Reading an antibody interface on 8-oxo-dGTP diphosphatase

A glutamine projects from a helix of the target, 8-oxo-dGTP diphosphatase from Moraxellaceae, into the space where loops from both chains of an antibody Fv meet. The rest of the site includes neighbouring helix residues, flanking loops and a strand, with several acidic side chains among them. All structures and outcomes described here are computed predictions, and none has been measured.

Target sequence: MSVISVVAAVIKHDDKYLCAQRKRSKFEYLSYKFEFPGGKVESNETHEQALHREILEELDAHIEIVSILKKIEHQYPDFKVHITFYRCSIYEKESIKKVEHNNLSWLTKQELHELDWAEADIPIIRLL

Starting Fv: VH: QVQLQESGPGLVKPSQTLSLTCSFSGFLFNSISQRIGWIRQPSGKGLEWLAYIKVNDEKHYNPSLKSRLTISKDTSKNQVSLKITSVTAADTAVYFCARLDTNIIDYWGQGTLVTVSS VL: DIQMTQSTSSLSASVGDRVTITCRASQRVSYLLAWYQQKPGKAVKLLIYYIRYLFSGVPSRFSGSGSGTDYTLTISSLQQEDFATYFCQQGLGNTITFGQGTKLEIK

This is the structural model for those sequences.
């Protein structure tokens, strides 16, 4: 079973967090689920370089990566994922564009619990 | 405003150790994407990256020079230092301190000339 | 180790000209490509990062483009203050390498 190394951005601005809804996925357990934006680390890049690349591709935005929030290992039915979640900020939140997601929402800490999260992202919510 | 100021000996004799210090101000060195590093430029030549150090003390060196380089930091003084051992005339250059964000240099110091001569 | 090549070491142009400076990487560098301006007696300045984004305070006449291994810096209408040496730089992974530089001179 393959192991996927992933990075994800917990982007905070004005006490709200950016939440991204996935599009339809071939894996039902990920389809339309909410996640912190990010993606797979490629072999030649550092984790921080991968995160900047994914945010540029998915949101057309530039973030500041501040610190590691948490590393999560999660077993999905079809693959295992190692996710490093980073605390991030953004200077100009209006620059964010929806390029690859079904929906983007800025939500308060309390509102995060109302979303249908991808299972690997759930542990992050209680740390915020 | 971000400032980086190099301090060095000006003149060093061959075979000695060259020591450089960068004093920085106008920002906090507290993000994992931030690095402070050194670049040099021999007269009339291009730029050569030497080393950088991250806030967690992780260090990276130019592979061609790695055996002669030591980078270190003193966060309480907002300083980053570089040592180059066994210098020769080939080490004569302007030495720049630089701030990096994920390996892009966003601010450079003015540079300090170091001459290696007997 | 990734080599950066600026095949043109010197380029002459007049004020008002459109100028293009090129840079080639020996292998892919993803988006980790930057351009710097160096003038005698002045600090080196970042112009363009991540291939195409202007650094704060950089005039809009500067632009960057490219993909894969081929990158360009363009100055759309050259000004007197733009005569300088320009360097490309890659930062993929943990190492940093620069192109040899292109000196832009008054014709």
């Amino acid at each position: 079973m393959s192991v996927i190394s992933v990075v994800a951005a917990v982007i905070k601005h004005d006490d709200k967090y950016l939440c991204a809804q996935r599009k339809r996925s071939k894996f039902e357990y990920l389809s339309y689920k909410f996640e912190f934006p990010g993606g797979k680390v490629e072999s030649n890049e550092t984790h921080e370089q991968a995160l900047h690349r994914e945010i540029l591709e998915e949101l057309d935005a530039h973030i500041e990566i501040v610190s590691i929030l948490k590393k999560i290992e999660h077993q999905y039915p079809d693959f295992k994922v190692h996710i490093t979640f980073y605390r991030c900020s953004i200077y100009e939140k209006e620059s964010i564009k929806k390029v690859e997601h079904n929906n983007l929402s800025w939500l308060t800490k309390q509102e995060l619990h109302e979303l249908d999260w991808a299972e690997a992202d759930i542990p992050i919510i209680r740390l915020l | 405003q971000v400032q980086l100021q190099e301090s060095g000996p000006g003149l060093v004799k061959p075979s000695q150790t060259l020591s450089l210090t960068c004093s920085f101000s106008g920002f906090l060195f507290n993000s994992i994407s931030q690095r402070i590093g050194w670049i040099r430029q021999p007269s009339g030549k291009g730029l050569e990256w030497l080393a950088y150090i991250k806030v967690n003390d992780e260090k990276h060196y130019n592979p061609s020079l790695k055996s002669r380089l030591t980078i270190s930091k003193d966060t309480s003084k907002n300083q980053v230092s570089l040592k180059i051992t066994s210098v020769t005339a080939a080490d004569t250059a302007v030495y720049f301190c630089a701030r990096l964000d994920t390996n892009i240099i966003d601010y450079w110091g003015q540079g300090t000339l170091v001459t290696v001569s007997s | 180790d990734i080599q950066m090549t600026q095949s043109t070491s010197s380029l002459s142009a007049s004020v008002g000209d459109r100028v293009t400076i090129t840079c080639r990487a020996s292998q892919r560098v993803s988006y980790l490509l930057a351009w710097y301006q160096q003038k005698p007696g002045k600090a080196v300045k970042l112009l363009i990062y991540y291939i195409r984004y202007l650094f704060s305070g950089v005039p809009s006449r500067f632009s960057g483009s490219g993909s894969g291994t081929d990158y360009t810096l363009t100055i759309s209408s050259l000004q007197q203050e733009d005569f300088a040496t320009y360097f490309c730089q890659q930062g993929l992974g943990n190492t940093i390498t620069f192109g040899q530089g292109t000196k832009l001179e008054i014709k």

Binder residues carry the label VH or VL and are numbered sequentially along each chain, without an antibody numbering scheme. Each trial mutates the reference, meaning the best design so far, and is compared with it.

Trial 1. Flag on VL Y50D: a large predicted loss of affinity. In the reference, this CDR-L2 tyrosine rests against target L56 and H62. The aspartate variant yields no reliable pose, so its contacts cannot be read. A short, charged side chain is probably a poor substitute for a ring that covers a leucine and a histidine. The tyrosine stays.

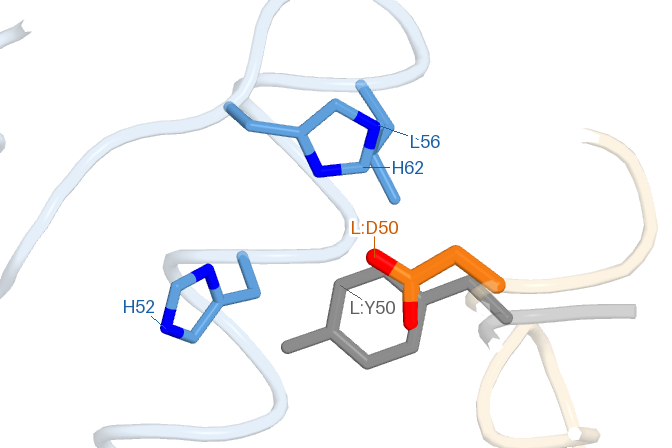
VL Y50D is shown with target H52, L56 and H62, with the old side chain in gray, the new one in orange and target residues in blue. Here and below, any dashes link polar atoms that lie close in one sampled model; the text counts only contacts that most of the models share.

Trial 2. VL L92N makes the Fv bind the target far worse in the prediction. The leucine, in CDR-L3, lies against target loop residues N44 and E45, while the asparagine variant cannot be placed with confidence. The two side chains are similar in size, which suggests that polarity is the difficulty: burying an amide is costly unless it finds good hydrogen-bond partners. The starting design remains the reference.

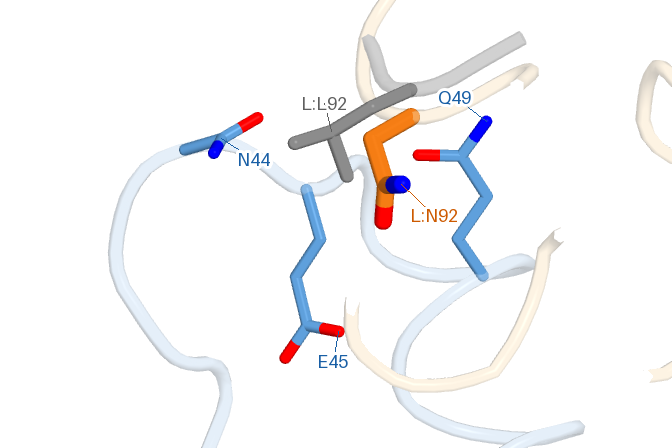
VL L92N is shown with target N44, E45 and Q49.

Trial 3. Next to the reference, the VH I32L variant is predicted to bind better. The CDR-H1 isoleucine touches target I65, S67 and Y86 and forms a backbone-to-backbone hydrogen bond with V66. Leucine keeps that bond, adds another to target I65, and sits against V66, S67 and Y86. Elsewhere, VH S31 gains a hydrogen bond to target E64, and VH T102 loses contact with target E48. Moving the side-chain branch away from the backbone may let the loop pair more closely with the target strand. The mutation is carried forward.

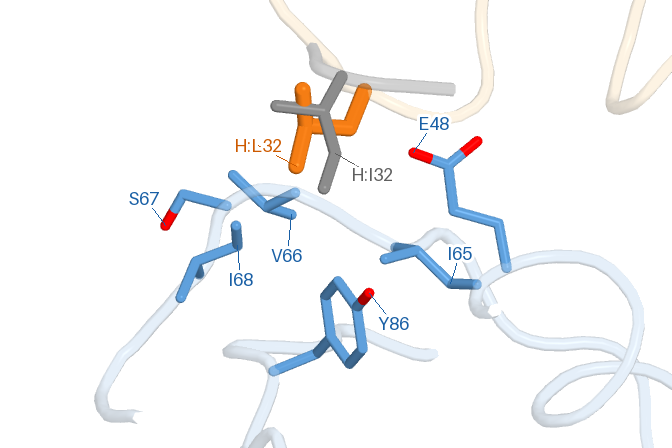
VH I32L is shown with target I65, V66, S67 and Y86 and their neighbours.

Trial 4. Flag on VH D101F: a predicted gain in affinity. The CDR-H3 aspartate only grazes target H52, and the phenylalanine makes no lasting contact in this model, so direct contacts do not explain the gain. One possibility is that removing a negative charge eases the approach to a site carrying target E48 and E64. The mutation joins the reference.

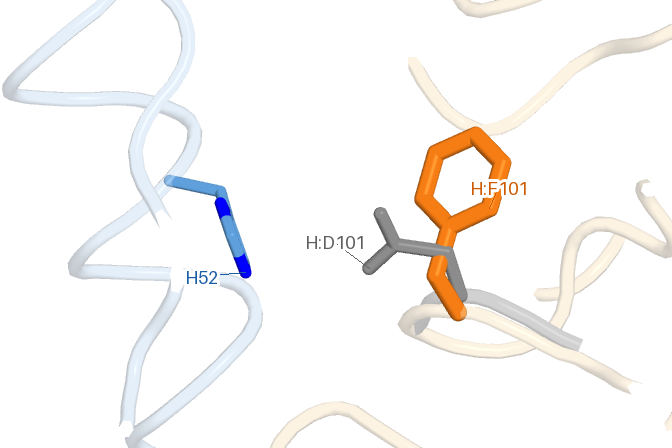
VH D101F is shown with target H52.

Trial 5. VL G93Y is expected to make the Fv bind worse. This CDR-L3 glycine hydrogen-bonds through its backbone to target Q49. Tyrosine preserves the bond and adds contact with target E45 and T46, so more contact need not mean a better design. Glycine tolerates backbone angles that other residues resist, and the ring may strain or crowd the loop. Glycine is retained.

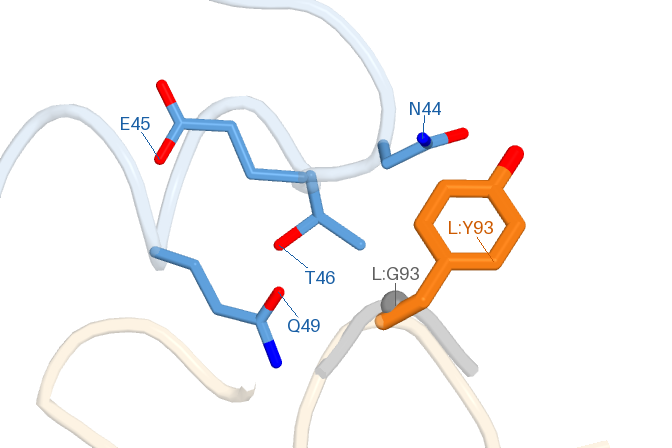
VL G93Y is shown with target N44, E45, T46 and Q49.

Trial 6. Compared with the reference, the VL Y49D variant is modelled to bind far worse. Although it is a framework residue, the tyrosine both leans on target H62 and hydrogen-bonds to it, whereas aspartate scarcely reaches it. The disturbance also spreads: VL Y31 loses its bond to the backbone of target Q49 and its contact with H52, and VH L32 parts from target Y86. VH F101 now meets target H52 and E64, evidently without making up the difference. The tyrosine may help seat the whole Fv, and it stays.

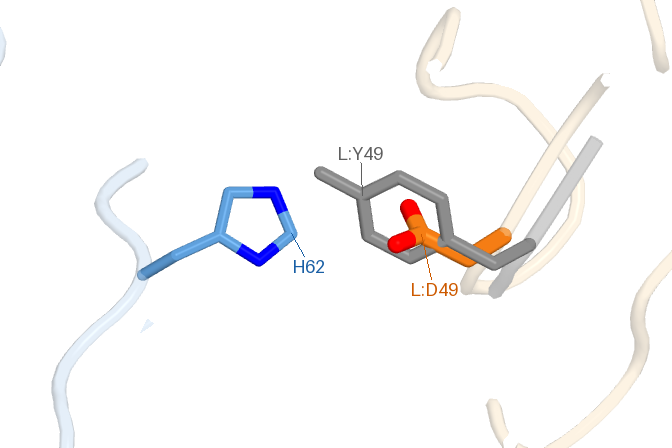
VL Y49D is shown with target H62.

Trial 7. Flag on VH S31T with VH T102N: a large predicted gain in affinity. In CDR-H1, threonine keeps the serine's hydrogen bond and contact with target E64, gives up a bond to the backbone of I65, and reaches V66, a suitable neighbour for its extra methyl group. In CDR-H3, the old threonine touches target Q49 and H52 and hydrogen-bonds to H52, while asparagine simply rests against H52. Meanwhile VH L32 gains contact with target I65, and VH F101 settles against target H52 and E64. Closer packing across both loops may account for the gain, but neither mutation can be credited alone. Both are carried forward.

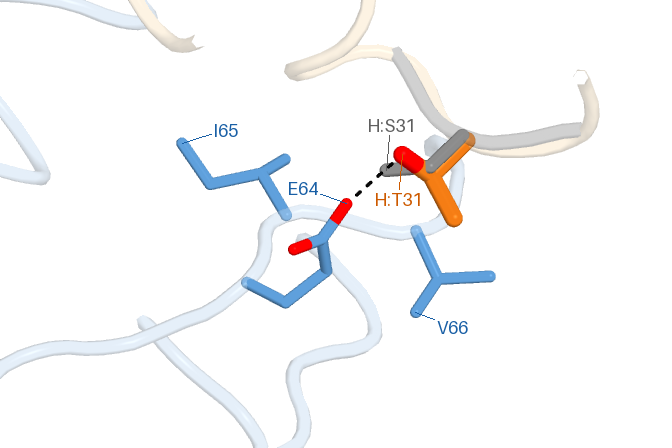
VH S31T is shown with target E64, I65 and V66.

Trial 8. Together, VH R35N and VH N102L leave predicted binding about the same. The CDR-H1 arginine forms a salt bridge with target E48, and its replacement has no stable contact. Leucine at VH 102 keeps the contact with target H52 and extends to E48. VL Y50 gains a hydrogen bond and contact with target H52, and VL G93 gains a backbone bond with target N44. Against that, VH S33 loses its bond to target H52, VH F101 leaves target E64, and VL Y49 no longer leans on target H62. These changes may cancel, though the separate effects of the mutations are unknown. Neither is kept.

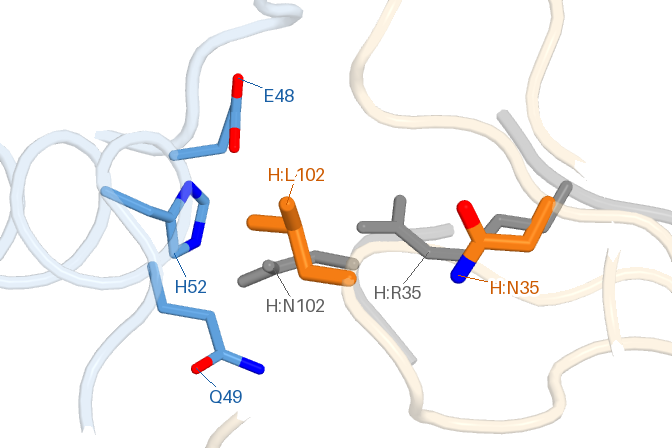
VH N102L and VH R35N are shown with target E48, Q49 and H52.

Trial 9. Next to the reference, the VL L32H variant is predicted to bind far worse. Both side chains at this CDR-L1 position touch target Q49, and the only contact lost is the hydrogen bond from VH S33 to target H52. That hardly explains so large a drop. A rigid, polar ring may fit poorly in the space that leucine fills. Leucine stays.

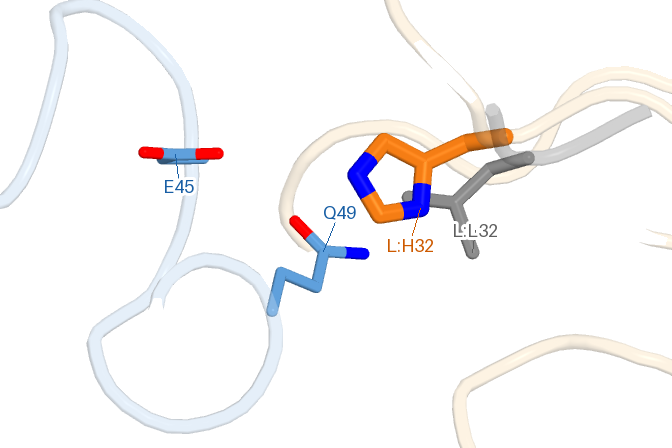
VL L32H is shown with target E45 and Q49.

Trial 10. Flag on VH N103V: a predicted loss of affinity. Asparagine and valine alike only brush target Q49, so the contacts offer no explanation. Valine, which branches close to the backbone, might alter the shape of CDR-H3. The reference is unchanged.

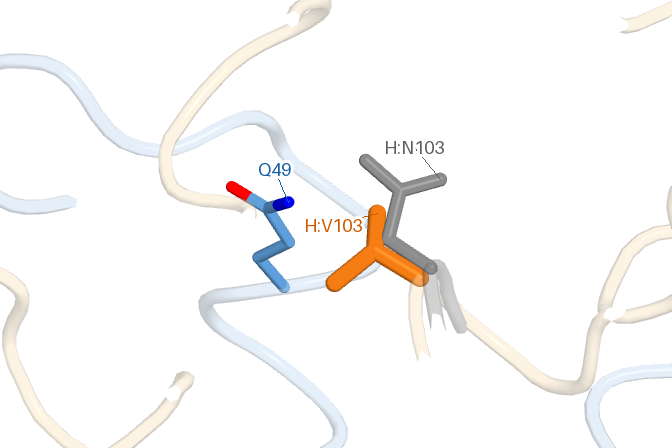
VH N103V is shown with target Q49.

Trial 11. VL L92P makes the Fv bind worse in the model. Leucine's packing against target N44 and E45 gives way to glancing contact with N44 and Q49. Proline is nonpolar, but its ring folds back onto the backbone, so it probably covers less of the target while also constraining CDR-L3. The mutation is dropped.

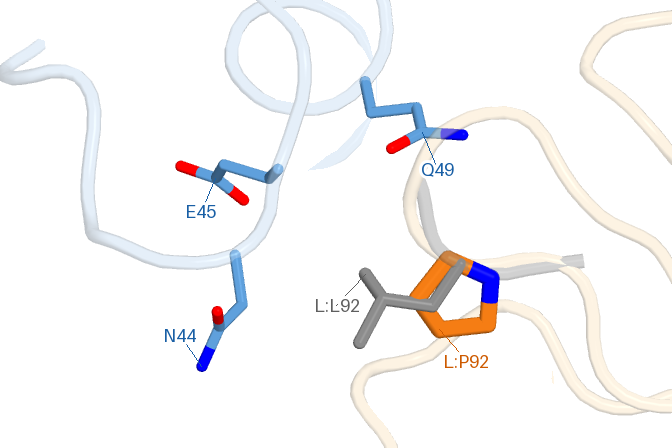
VL L92P is shown with target N44, E45 and Q49.

Trial 12. Beside the reference, the VL Y31F variant is expected to bind worse. This CDR-L1 tyrosine lies along the target helix, touching Q49, H52, R53 and L56 and hydrogen-bonding to the backbone of Q49. Phenylalanine retains only the contacts with H52 and R53. Since the residues differ by just a hydroxyl, that group likely anchors the ring along the helix. Tyrosine is retained.

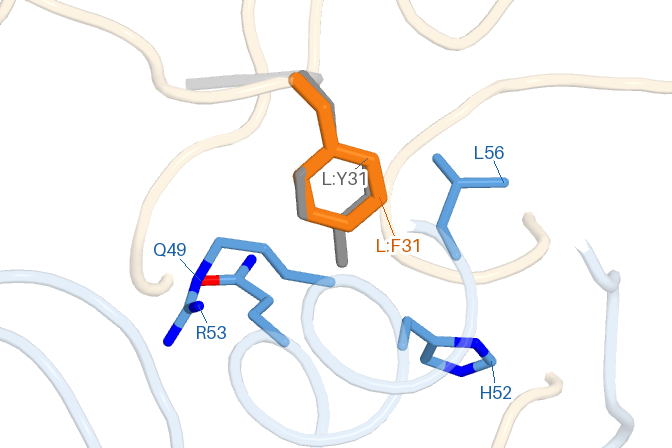
VL Y31F is shown with target Q49, H52, R53 and L56.

Trial 13. Flag on VL L92V: little or no change in predicted affinity. Valine holds on to target N44 but loses leucine's contact with E45. Read alongside the asparagine and proline variants, this suggests that firm nonpolar contact with target N44 matters more than reaching E45. The reference keeps leucine.

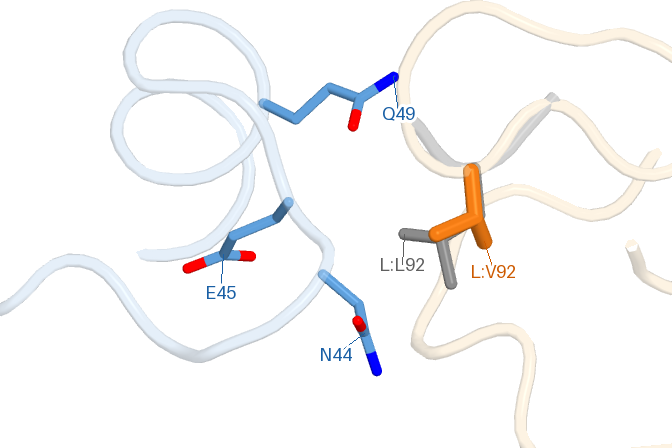
VL L92V is shown with target N44, E45 and Q49.

Trial 14. VH L32I with VL L92Q makes predicted binding far worse. Isoleucine touches the same target residues as leucine but loses the backbone bond to I65. Glutamine touches target N44 and hydrogen-bonds to its backbone, while the E45 contact disappears. VH S33 trades its bond to target H52 for one to E64, and VH F101 loses contact with both. Trials 2 and 3 give reason to suspect each mutation, but their shares cannot be separated here. Neither is kept.

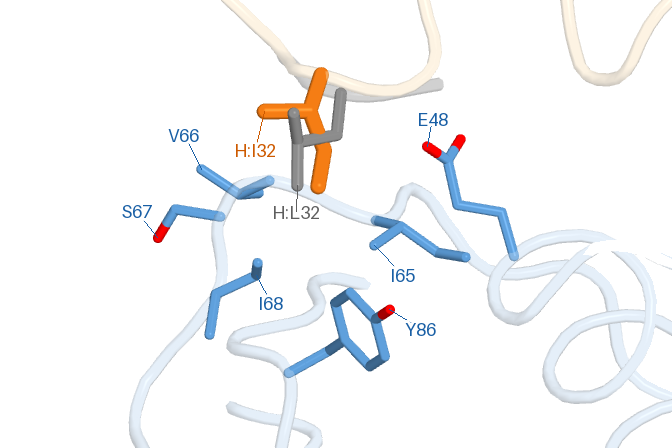
VH L32I is shown with target I65, V66, S67 and Y86 and their neighbours.

The best design overall is the one from trial 7, carrying VH S31T, I32L, D101F and T102N with VL unchanged. It is predicted to bind far better than the start, and its interface is modelled with confidence.

Final Fv: VH: QVQLQESGPGLVKPSQTLSLTCSFSGFLFNTLSQRIGWIRQPSGKGLEWLAYIKVNDEKHYNPSLKSRLTISKDTSKNQVSLKITSVTAADTAVYFCARLFNNIIDYWGQGTLVTVSS VL: DIQMTQSTSSLSASVGDRVTITCRASQRVSYLLAWYQQKPGKAVKLLIYYIRYLFSGVPSRFSGSGSGTDYTLTISSLQQEDFATYFCQQGLGNTITFGQGTKLEIK

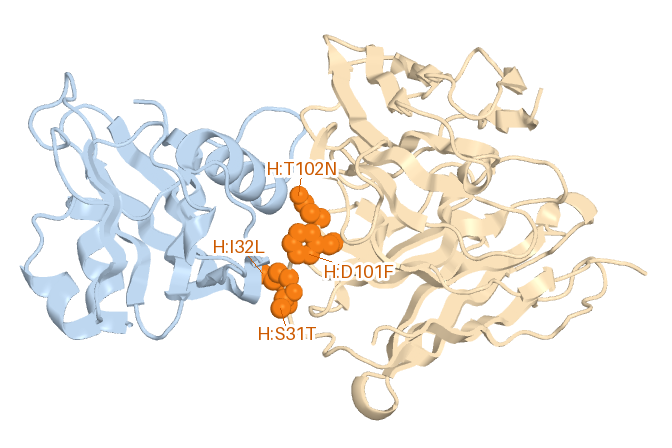
The whole final complex is shown with the target in pale blue, the binder in pale orange and the side chains that differ from the start as orange spheres.

Along the target strand, the predictions favor a CDR-H1 that pairs backbone to backbone with I65 and V66, with leucine preferred to isoleucine at VH 32. They also favor phenylalanine over aspartate at VH 101, beside target H52 and E64, and the combination of VH T31 and VH N102. VH R35 and VH K54 supply positive charge opposite target E48, although the arginine can be replaced without a net predicted cost when VH N102L accompanies the change.

Across the target helix and its flanking loops, the predictions favor tyrosines at VL 31, 49 and 50, including the hydroxyl at VL 31. Around target Q49 they prefer leucine at VL 32, glycine at VL 93 and asparagine at VH 103, and against target N44 they prefer leucine or valine at VL 92. The changes to avoid are aspartate in place of the tyrosines facing target H62, histidine at VL 32, a bulky ring at VL 93, valine at VH 103, and asparagine, proline or probably glutamine at VL 92.